Interviewer: The target is a YprB ribonuclease H-like domain-containing protein from Chloroflexota.

Target sequence: MDVYYVPIVKTNNFLVLDIETFGGSFSTFPQGFELLLVGIRTCFGYTMYTSEPASLELMRSDLADFNGQIVTFNGARFDIPLLEKFVEEILGDTLKINFHYDLLAEIHKATGRRISLDNLSNYTIGAQKLPWDHRKNLRVWREAPEEIIAYNKIDLDLTYDLYLRVLNGQHLFLGDTSVVLSL

Starting antibody Fv: VH: QVQLVQSGGGVVQPRRSLRLSCAASGFTFSNYNMHWVRQAPGKGLEWVAVINGNVDVSYYADSVKGRFTVSRDNSKNTLYLQMNSLRAEDTSVYYCARDIDFPGGIDEYTGAMDTWGQGTLVTVSS VL: QPVLTQPPSASGSPGQRVTISCSGSSSNIGARGVNWYQQLPGTAPKLLIYSNNKRPSGVPDRFSGSKSGTSASLAISGLQSEDEAVYYCAARLGILQADSVFGGGTKLTVL

Backbone model:
């Protein structure tokens, strides 16, 4: 698996990115994954893209032009490599990211620990994710896509709120310990 | 009653400065993005700027970048537009407007403006 | 060329239906949708339609909006003399920046 490295920037102008997929496995990553949704949150609101070529091209162009901080949770290992793959396969083009902060990667660098978004958000801000069975993603996308969109927005909001704490120099809580991440 | 009351307009010479104010009432001011929109005499609407309610993020039209600064004081429920290096083409009625979207509300950000101030005239004339 | 293109004028008689078009691009109307504003003579603009087809509280249902591809349309049914105004479409320019743009406006005359 390719590791995607770009610099970090400290700015209030940031977006949170989270994708929804179907299929695939980490053991054969990135093979077999299908893109359903790219969700983005900024301080102004939400934006969504799909794997349809026109939509994905808009995403590629928007991300290439964005000079603020792109924030993910585990996106260096998952979201970014998959988006690179989809942009190459569907568009015949390259994904350009100017600045990227992977919250999970930064926690791991600082503490040696990995933690789920659900646990991190629960310990730090008292929030919990809705239960979700990812095996149903393709059927739900076909029949009731608003459910996947709502689920995606929860993850966007959790990551957004946790990153605001990082920007403000506040603690992230890992259960029995805490960390203040540098930017 | 959601209400935006504007002040600070007038006649000013080129290359001088002016600050517009927009006083908000009837809603939680800090929850809402706020806009400035202008209209030159006999012309259409031109979007000028937007500022987020809580985070220090703003965007500007190219025609005013580097000369105008939008700001807000949430403790006073007041939006401001600082206009520097004024030019004749800045002559307009200036409107403040409340964004219909606020963080955590609507599915996709629309940038729609649901409440407008009464407008204030700025005339840049020698 | 303007980013959003509207006809400069439109007309109709009381009781009729009129439509006002707005042409944009895949990166604005196509991806972001359209909002519509009414400006009565000597007054501030008023939001009529947001997110393509949604009406804020207090806007009569004879105002409706639609989007097809990169173009949008405002329809006014049951035209009334008080509908005589300038109508503006608006859209965001960028998906990750909150920049906005207005069309040139359409002056509606009620005959």
């Amino acid at each position: 698996m390719d590791v995607y490295y770009v610099p970090i920037v400290k700015t209030n102008n940031f977006l949170v990115l989270d994708i929804e997929t179907f299929g695939g496995s980490f053991s054969t990553f990135p093979q077999g994954f299908e893109l359903l949704l790219v969700g983005i949150r900024t301080c102004f609101g939400y934006t969504m893209y799909t794997s349809e070529p026109a939509s994905l091209e808009l995403m590629r162009s928007d991300l290439a032009d964005f000079n603020g901080q792109i924030v993910t949770f585990n996106g260096a290992r998952f979201d970014i490599p998959l988006l690179e793959k989809f942009v190459e396969e569907i568009l015949g083009d390259t994904l350009k990211i100017n600045f990227h902060y992977d919250l999970l990667a930064e926690i791991h660098k600082a503490t040696g620990r990995r933690i789920s978004l659900d646990n991190l958000s629960n310990y730090t801000i008292g929030a919990q994710k809705l239960p979700w069975d990812h095996r149903k993603n393709l059927r739900v996308w076909r029949e009731a896509p608003e459910e996947i969109i709502a689920y995606n927005k929860i993850d966007l909001d959790l990551t957004y709120d946790l990153y605001l704490r990082v920007l403000n120099g506040q603690h992230l809580f890992l259960g029995d310990t805490s960390v203040v991440l540098s930017l | 009653q959601v209400q935006l009351v504007q002040s600070g307009g007038g006649v000013v010479q080129p290359r001088r400065s002016l600050r517009l104010s927009c006083a908000a009432s009837g809603f939680t001011f800090s929850n809402y993005n706020m806009h400035w929109v202008r209209q030159a005499p006999g012309k259409g609407l031109e979007w000028v700027a937007v500022i987020n309610g809580n985070v220090d993020v703003s965007y500007y039209a190219d025609s005013v970048k580097g000369r105008f600064t939008v700001s807000r004081d949430n403790s006073k429920n007041t939006l401001y537009l600082q206009m520097n290096s004024l030019r004749a083409e800045d002559t307009s009625v200036y409107y403040c407007a409340r964004d219909i979207d606020f963080p955590g509300g609507i599915d996709e950000y629309t940038g729609a403006m649901d409440t407008w101030g009464q407008g204030t005239l700025v005339t840049v004339s020698s | 060329q303007p980013v959003l293109t509207q006809p400069p004028s439109a007309s109709g008689s009381p009781g009729q239906r009129v439509t006002i078009s707005c042409s944009g691009s895949s990166s604005n109307i196509g991806a972001r949708g359209v909002n519509w504003y009414q400006q009565l003579p000597g007054t501030a603009p008023k939001l009529l339609i947001y997110s393509n087809n949604k009406r804020p509280s207090g806007v009569p249902d004879r105002f409706s909006g639609s989007k097809s591809g990169t173009s949008a349309s405002l329809a006014i049914s049951g035209l009334q003399s008080e509908d005589e105004a300038v109508y503006y479409c608006a859209a965001r320019l960028g998906i990750l920046q909150a920049d906005s743009v207005f069309g040139g406006g359409t002056k509606l005359t009620v005959l």

Designer: All structures and outcomes here are computed rather than measured, with each replacement judged from the predicted interface.

Interviewer: Numbering sequentially along each antibody chain, and leaving target residues unprefixed, what does H:E108L in CDR-H3 do?

Designer: It is predicted to be deleterious. The glutamate only grazes Y46 and M48, yet with leucine the complex cannot be placed reliably. Such faint contacts don't explain the loss.

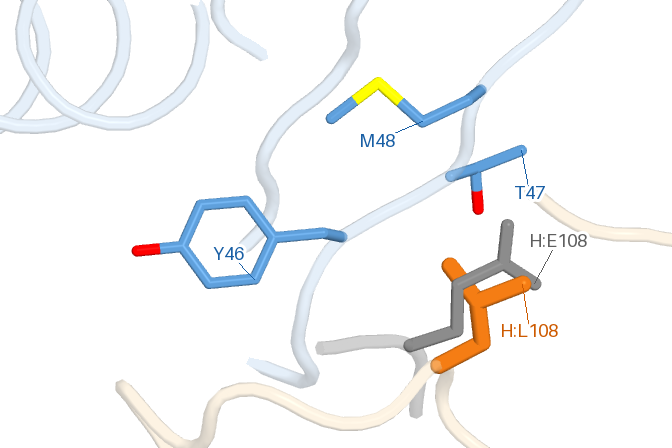
H:E108L near Y46, T47 and M48, with the old side chain gray, the new one orange and target residues blue. Only one of the repeated predictions is pictured each time, with dashes for its possible hydrogen bonds; some don't hold up in repeat predictions, and the text doesn't count them.

Interviewer: What about H:N33H/H:N52R/H:P103N?

Designer: This mutant is predicted to be strongly deleterious, and its pose is uncertain. In the baseline, both asparagines lie against F44, and H:N52 also touches C43 and hydrogen-bonds to its backbone. H:P103 has no lasting contact. Larger residues may crowd this target loop, but no single replacement can be blamed.

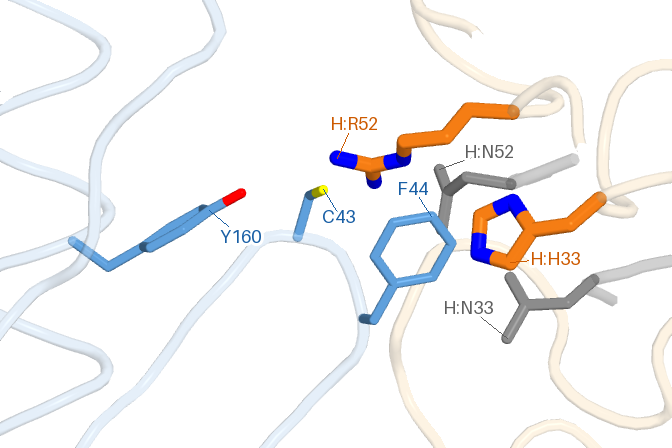
H:N52R and H:N33H with target C43, F44 and Y160.

Interviewer: And H:N54I, in CDR-H2?

Designer: That is predicted to be beneficial, and it becomes the baseline. The asparagine has no steady partner, whereas isoleucine meets V6 and makes a backbone-to-backbone hydrogen bond with V9. H:I51 also gains I8, and H:V55 gains F14. A nonpolar, beta-branched residue may help CDR-H2 lie along the target's N-terminal stretch.

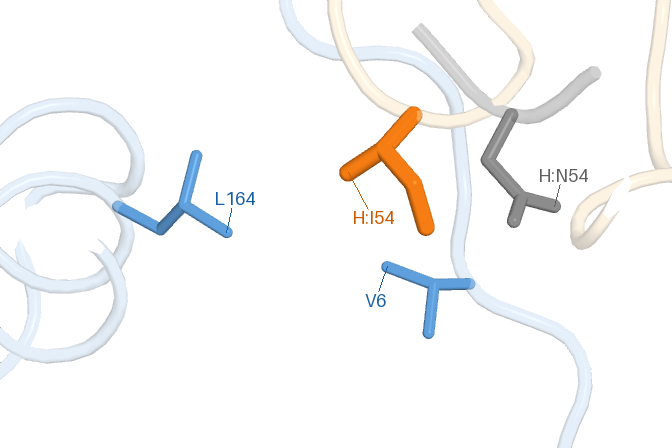
H:N54I with target V6 and L164.

Interviewer: How does H:G53P/H:I54L/H:G104S fare?

Designer: The prediction is strongly deleterious. No dependable pose remains to compare with the isoleucine's contacts at V6 and V9. The original glycines just brush the target, H:G53 at I8 and H:G104 at Y46. Replacing them could restrict the loops' shapes, though their effects can't be separated from the leucine's.

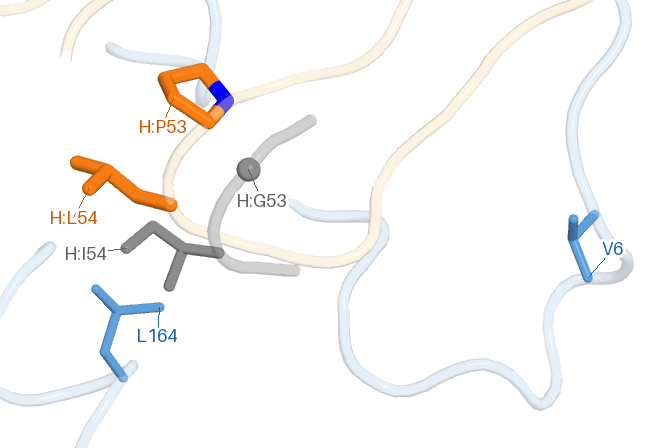
H:I54L and H:G53P with target V6 and L164.

Interviewer: In CDR-L3, what comes of L:A98P?

Designer: On this baseline it is predicted to be deleterious. Proline touches F44 as alanine does, so the contact changes lie elsewhere. H:V57 gains N12 and H:Y109 forms a backbone bond with Y46, but CDR-H2 loses its recently gained contacts with I8, V9 and F14.

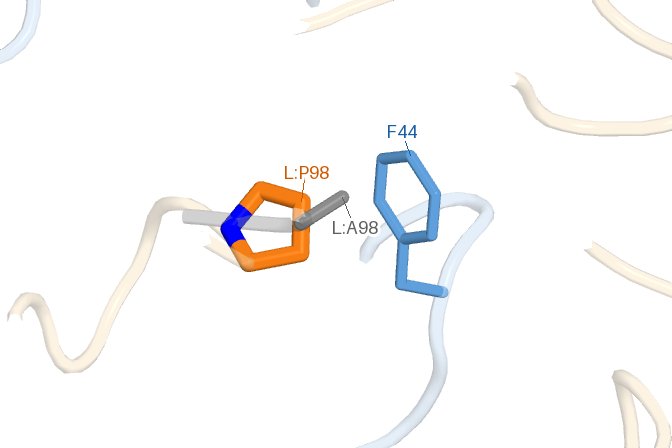
L:A98P with target F44.

Interviewer: What happens with H:V57W?

Designer: A strongly deleterious effect is predicted. Valine nestles against N13 and C43, while tryptophan leaves the binding mode unresolved. The indole is probably too bulky for that space.

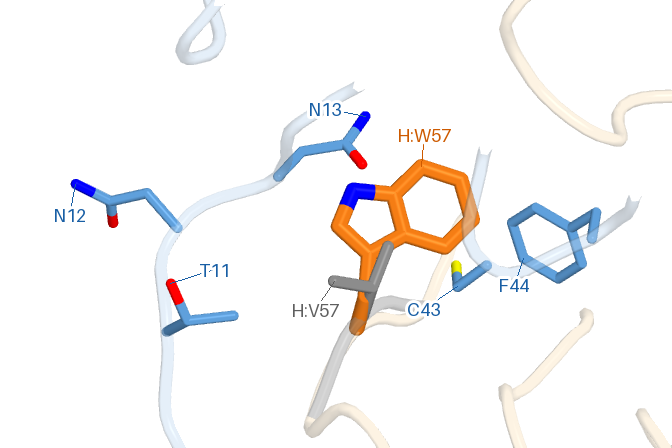
H:V57W with target T11, N12, N13, C43 and F44.

Interviewer: And H:N33D, in CDR-H1?

Designer: It too is predicted to be strongly deleterious, with no trustworthy pose. Aspartate is about the size of asparagine, so the likely trouble is a negative charge shielded from water beside the F44 ring.

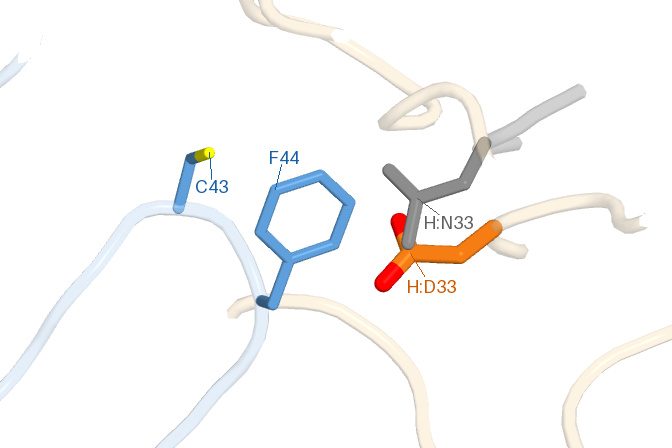
H:N33D with target C43 and F44.

Interviewer: What about H:V50M/H:V57M/H:P103V?

Designer: The combination is predicted to be strongly deleterious and fails to settle on the target. H:V50 normally supports F44, H:V57 meets N13 and C43, and H:P103 makes no regular contact. Overlong methionines would fit the tryptophan result, but these replacements aren't tested separately.

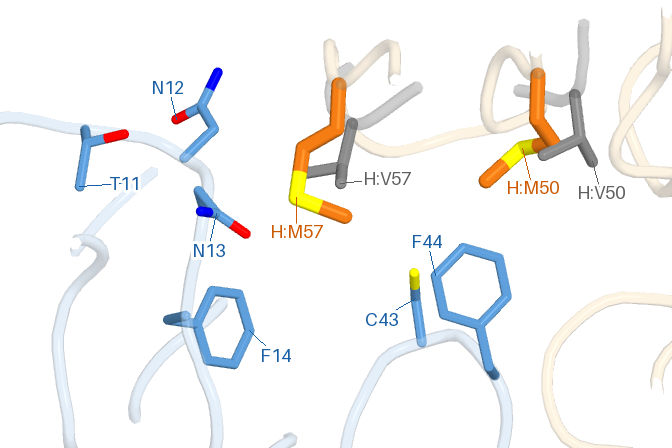
H:V57M and H:V50M with target T11 to F14, C43 and F44.

Interviewer: What does H:N52L do?

Designer: Leucine is predicted to be strongly deleterious, leaving the pose in doubt. It resembles asparagine in shape but cannot hydrogen-bond to the C43 backbone, which suggests that packing against C43 and F44 is not enough.

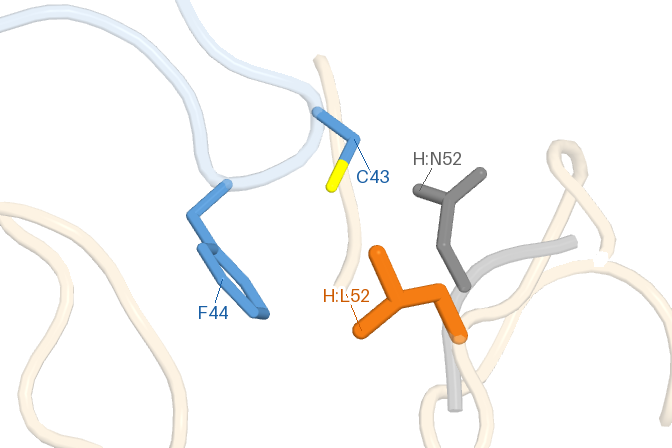
H:N52L with target C43 and F44.

Interviewer: Further along that loop, H:D56L?

Designer: It is predicted to be neutral, so the baseline stays. Aspartate touches I8 and K10 and pairs with the V9 backbone, while leucine holds no steady contact. Neighbouring residues also lose I8, V9 and F14, although H:V57 gains N12. The contacts don't explain why this costs so little.

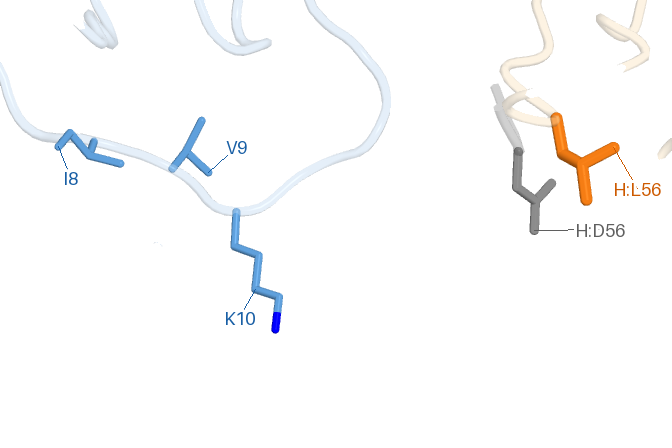
H:D56L with target I8, V9 and K10.

Interviewer: And H:D56P?

Designer: Proline is predicted to be strongly deleterious. The same contacts disappear, but now the pose shifts, bringing H:V55, H:P56 and H:V57 against N12. Since leucine is tolerated, the cause is probably proline's constrained backbone, which also lacks an amide hydrogen for pairing.

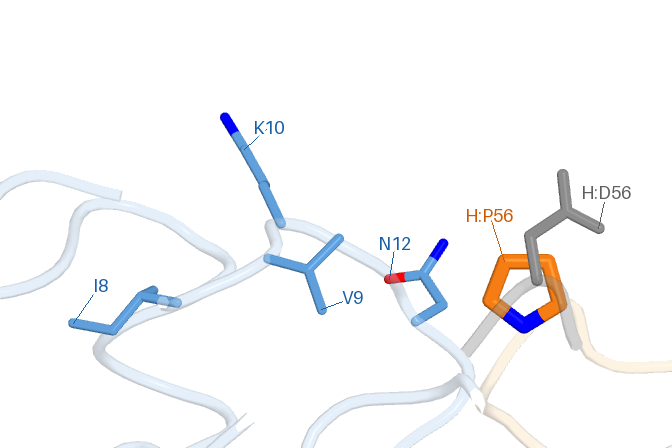
H:D56P with target I8, V9, K10 and N12.

Interviewer: How about H:Y109F, in CDR-H3?

Designer: The prediction is neutral, and tyrosine is kept. Either ring rests against F44, so the hydroxyl appears dispensable.

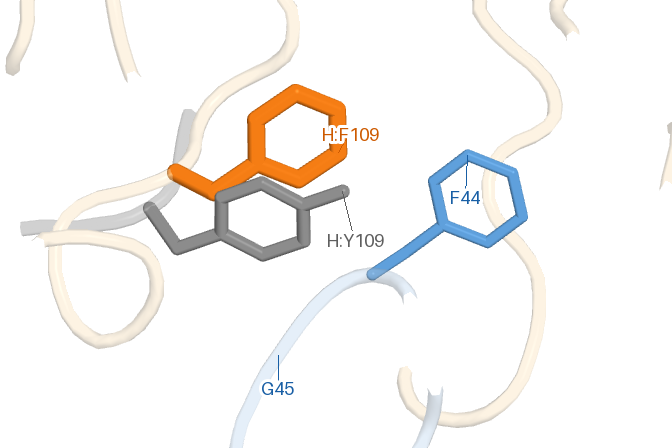
H:Y109F with target F44 and G45.

Interviewer: What does L:I95G do in CDR-L3?

Designer: It is predicted to be beneficial and is carried forward. Isoleucine lies against T47 and L58, whereas glycine only skims D62, and neighbouring L:L96 now reaches T47. Less bulk or more backbone freedom may let the loop sit better between the target's strand and helix.

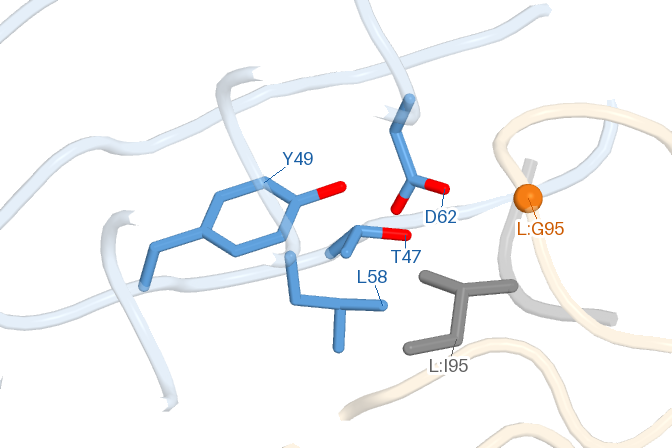
L:I95G with target T47, Y49, L58 and D62.

Interviewer: And H:F102Y?

Designer: That is predicted to be neutral and isn't retained. Neither ring engages the target consistently, so the added hydroxyl has no evident partner.

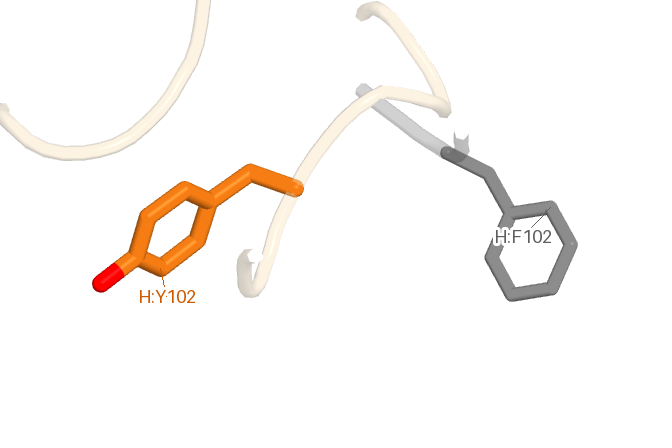
H:F102Y, with the old binder overlaid on the new pose and no target residue near enough to draw.

Interviewer: What about H:N33T/L:G94F/L:A98P?

Designer: Together they are predicted to be beneficial, giving a new baseline. Where L:G94 has no stable contact, phenylalanine covers T47, Y49 and L58, a patch suited to an aromatic ring. H:T33 and L:P98 preserve the F44 contacts. L:R32 gains hydrogen bonds to T47 and the Y46 backbone, and H:Y109 reaches Y46, while H:V55 loses V9 and L:L96 loses T47.

The new ring is a plausible contributor, but its effect isn't isolated. L:A98P alone is predicted to be deleterious on an earlier baseline, so here it may be either better accommodated or outweighed.

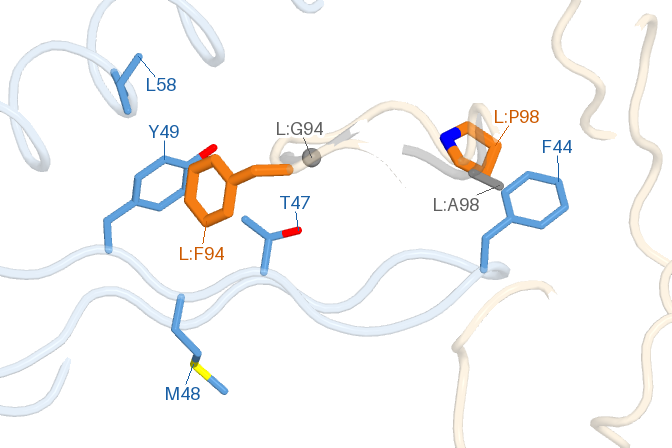
L:G94F and L:A98P with target F44, T47, M48, Y49 and L58, the old binder overlaid on the new pose.

Interviewer: How does H:N52S fare?

Designer: It is predicted to be strongly deleterious. Serine still touches C43 and F44 but loses the hydrogen bond to the C43 backbone. H:I54 also loses its V9 bond, H:V55 loses F14 and H:D56 loses I8. Taken with the leucine result, this suggests that asparagine has both the reach and the polarity to anchor CDR-H2.

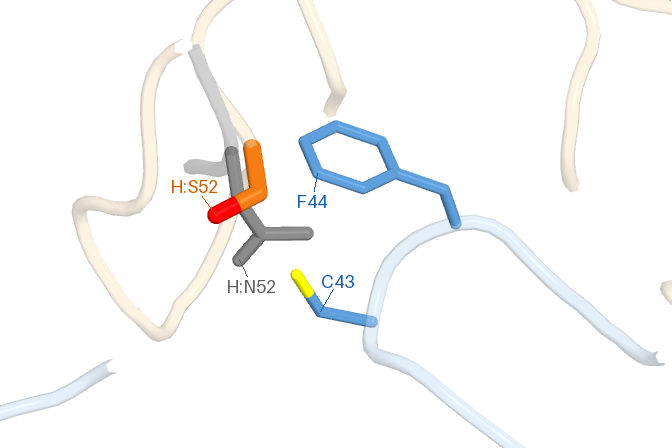
H:N52S with target C43 and F44.

Interviewer: Which design comes out best overall?

Designer: The one carrying H:N33T/H:N54I/L:G94F/L:I95G/L:A98P. Its predicted interface is confident and far better than that of the start.

Its sequence is: VH: QVQLVQSGGGVVQPRRSLRLSCAASGFTFSNYTMHWVRQAPGKGLEWVAVINGIVDVSYYADSVKGRFTVSRDNSKNTLYLQMNSLRAEDTSVYYCARDIDFPGGIDEYTGAMDTWGQGTLVTVSS VL: QPVLTQPPSASGSPGQRVTISCSGSSSNIGARGVNWYQQLPGTAPKLLIYSNNKRPSGVPDRFSGSKSGTSASLAISGLQSEDEAVYYCAARLFGLQPDSVFGGGTKLTVL

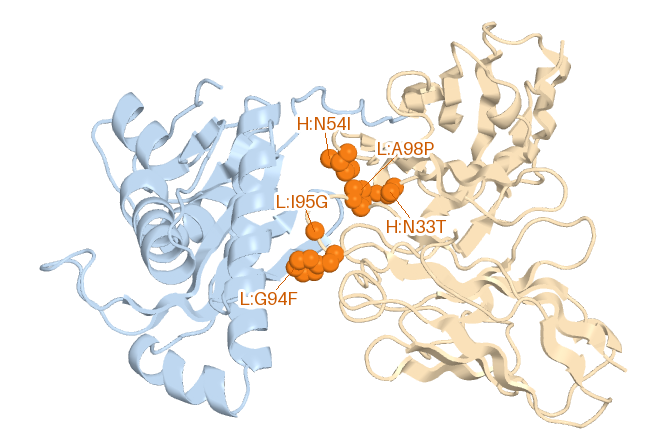
The whole final complex, with the target pale blue, the binder pale orange and side chains that differ from the start as orange spheres.

Interviewer: So what does this target want from a binder?

Designer: The predictions favor enclosing F44 with compact, uncharged residues at H:33, H:50 and L:98, plus aromatic rings at H:59 and H:109. They favor asparagine at H:52 for the C43 backbone and valine at H:57 beside N13. Isoleucine at H:54 suits a CDR-H2 that pairs with the V9 backbone, while H:V55 meets F14.

On the light chain, the favored design sets L:F94 over Y49 and L58, next to a flexible L:G95. Nonpolar L:L96 fits against L15, I40 and F66, and L:R32 supplies hydrogen bonds at Y46 and T47.

The predictions argue against negative charge at H:33, a large ring at H:57, proline at H:56, leucine at H:108, and any loss of the hydrogen-bonding amide at H:52.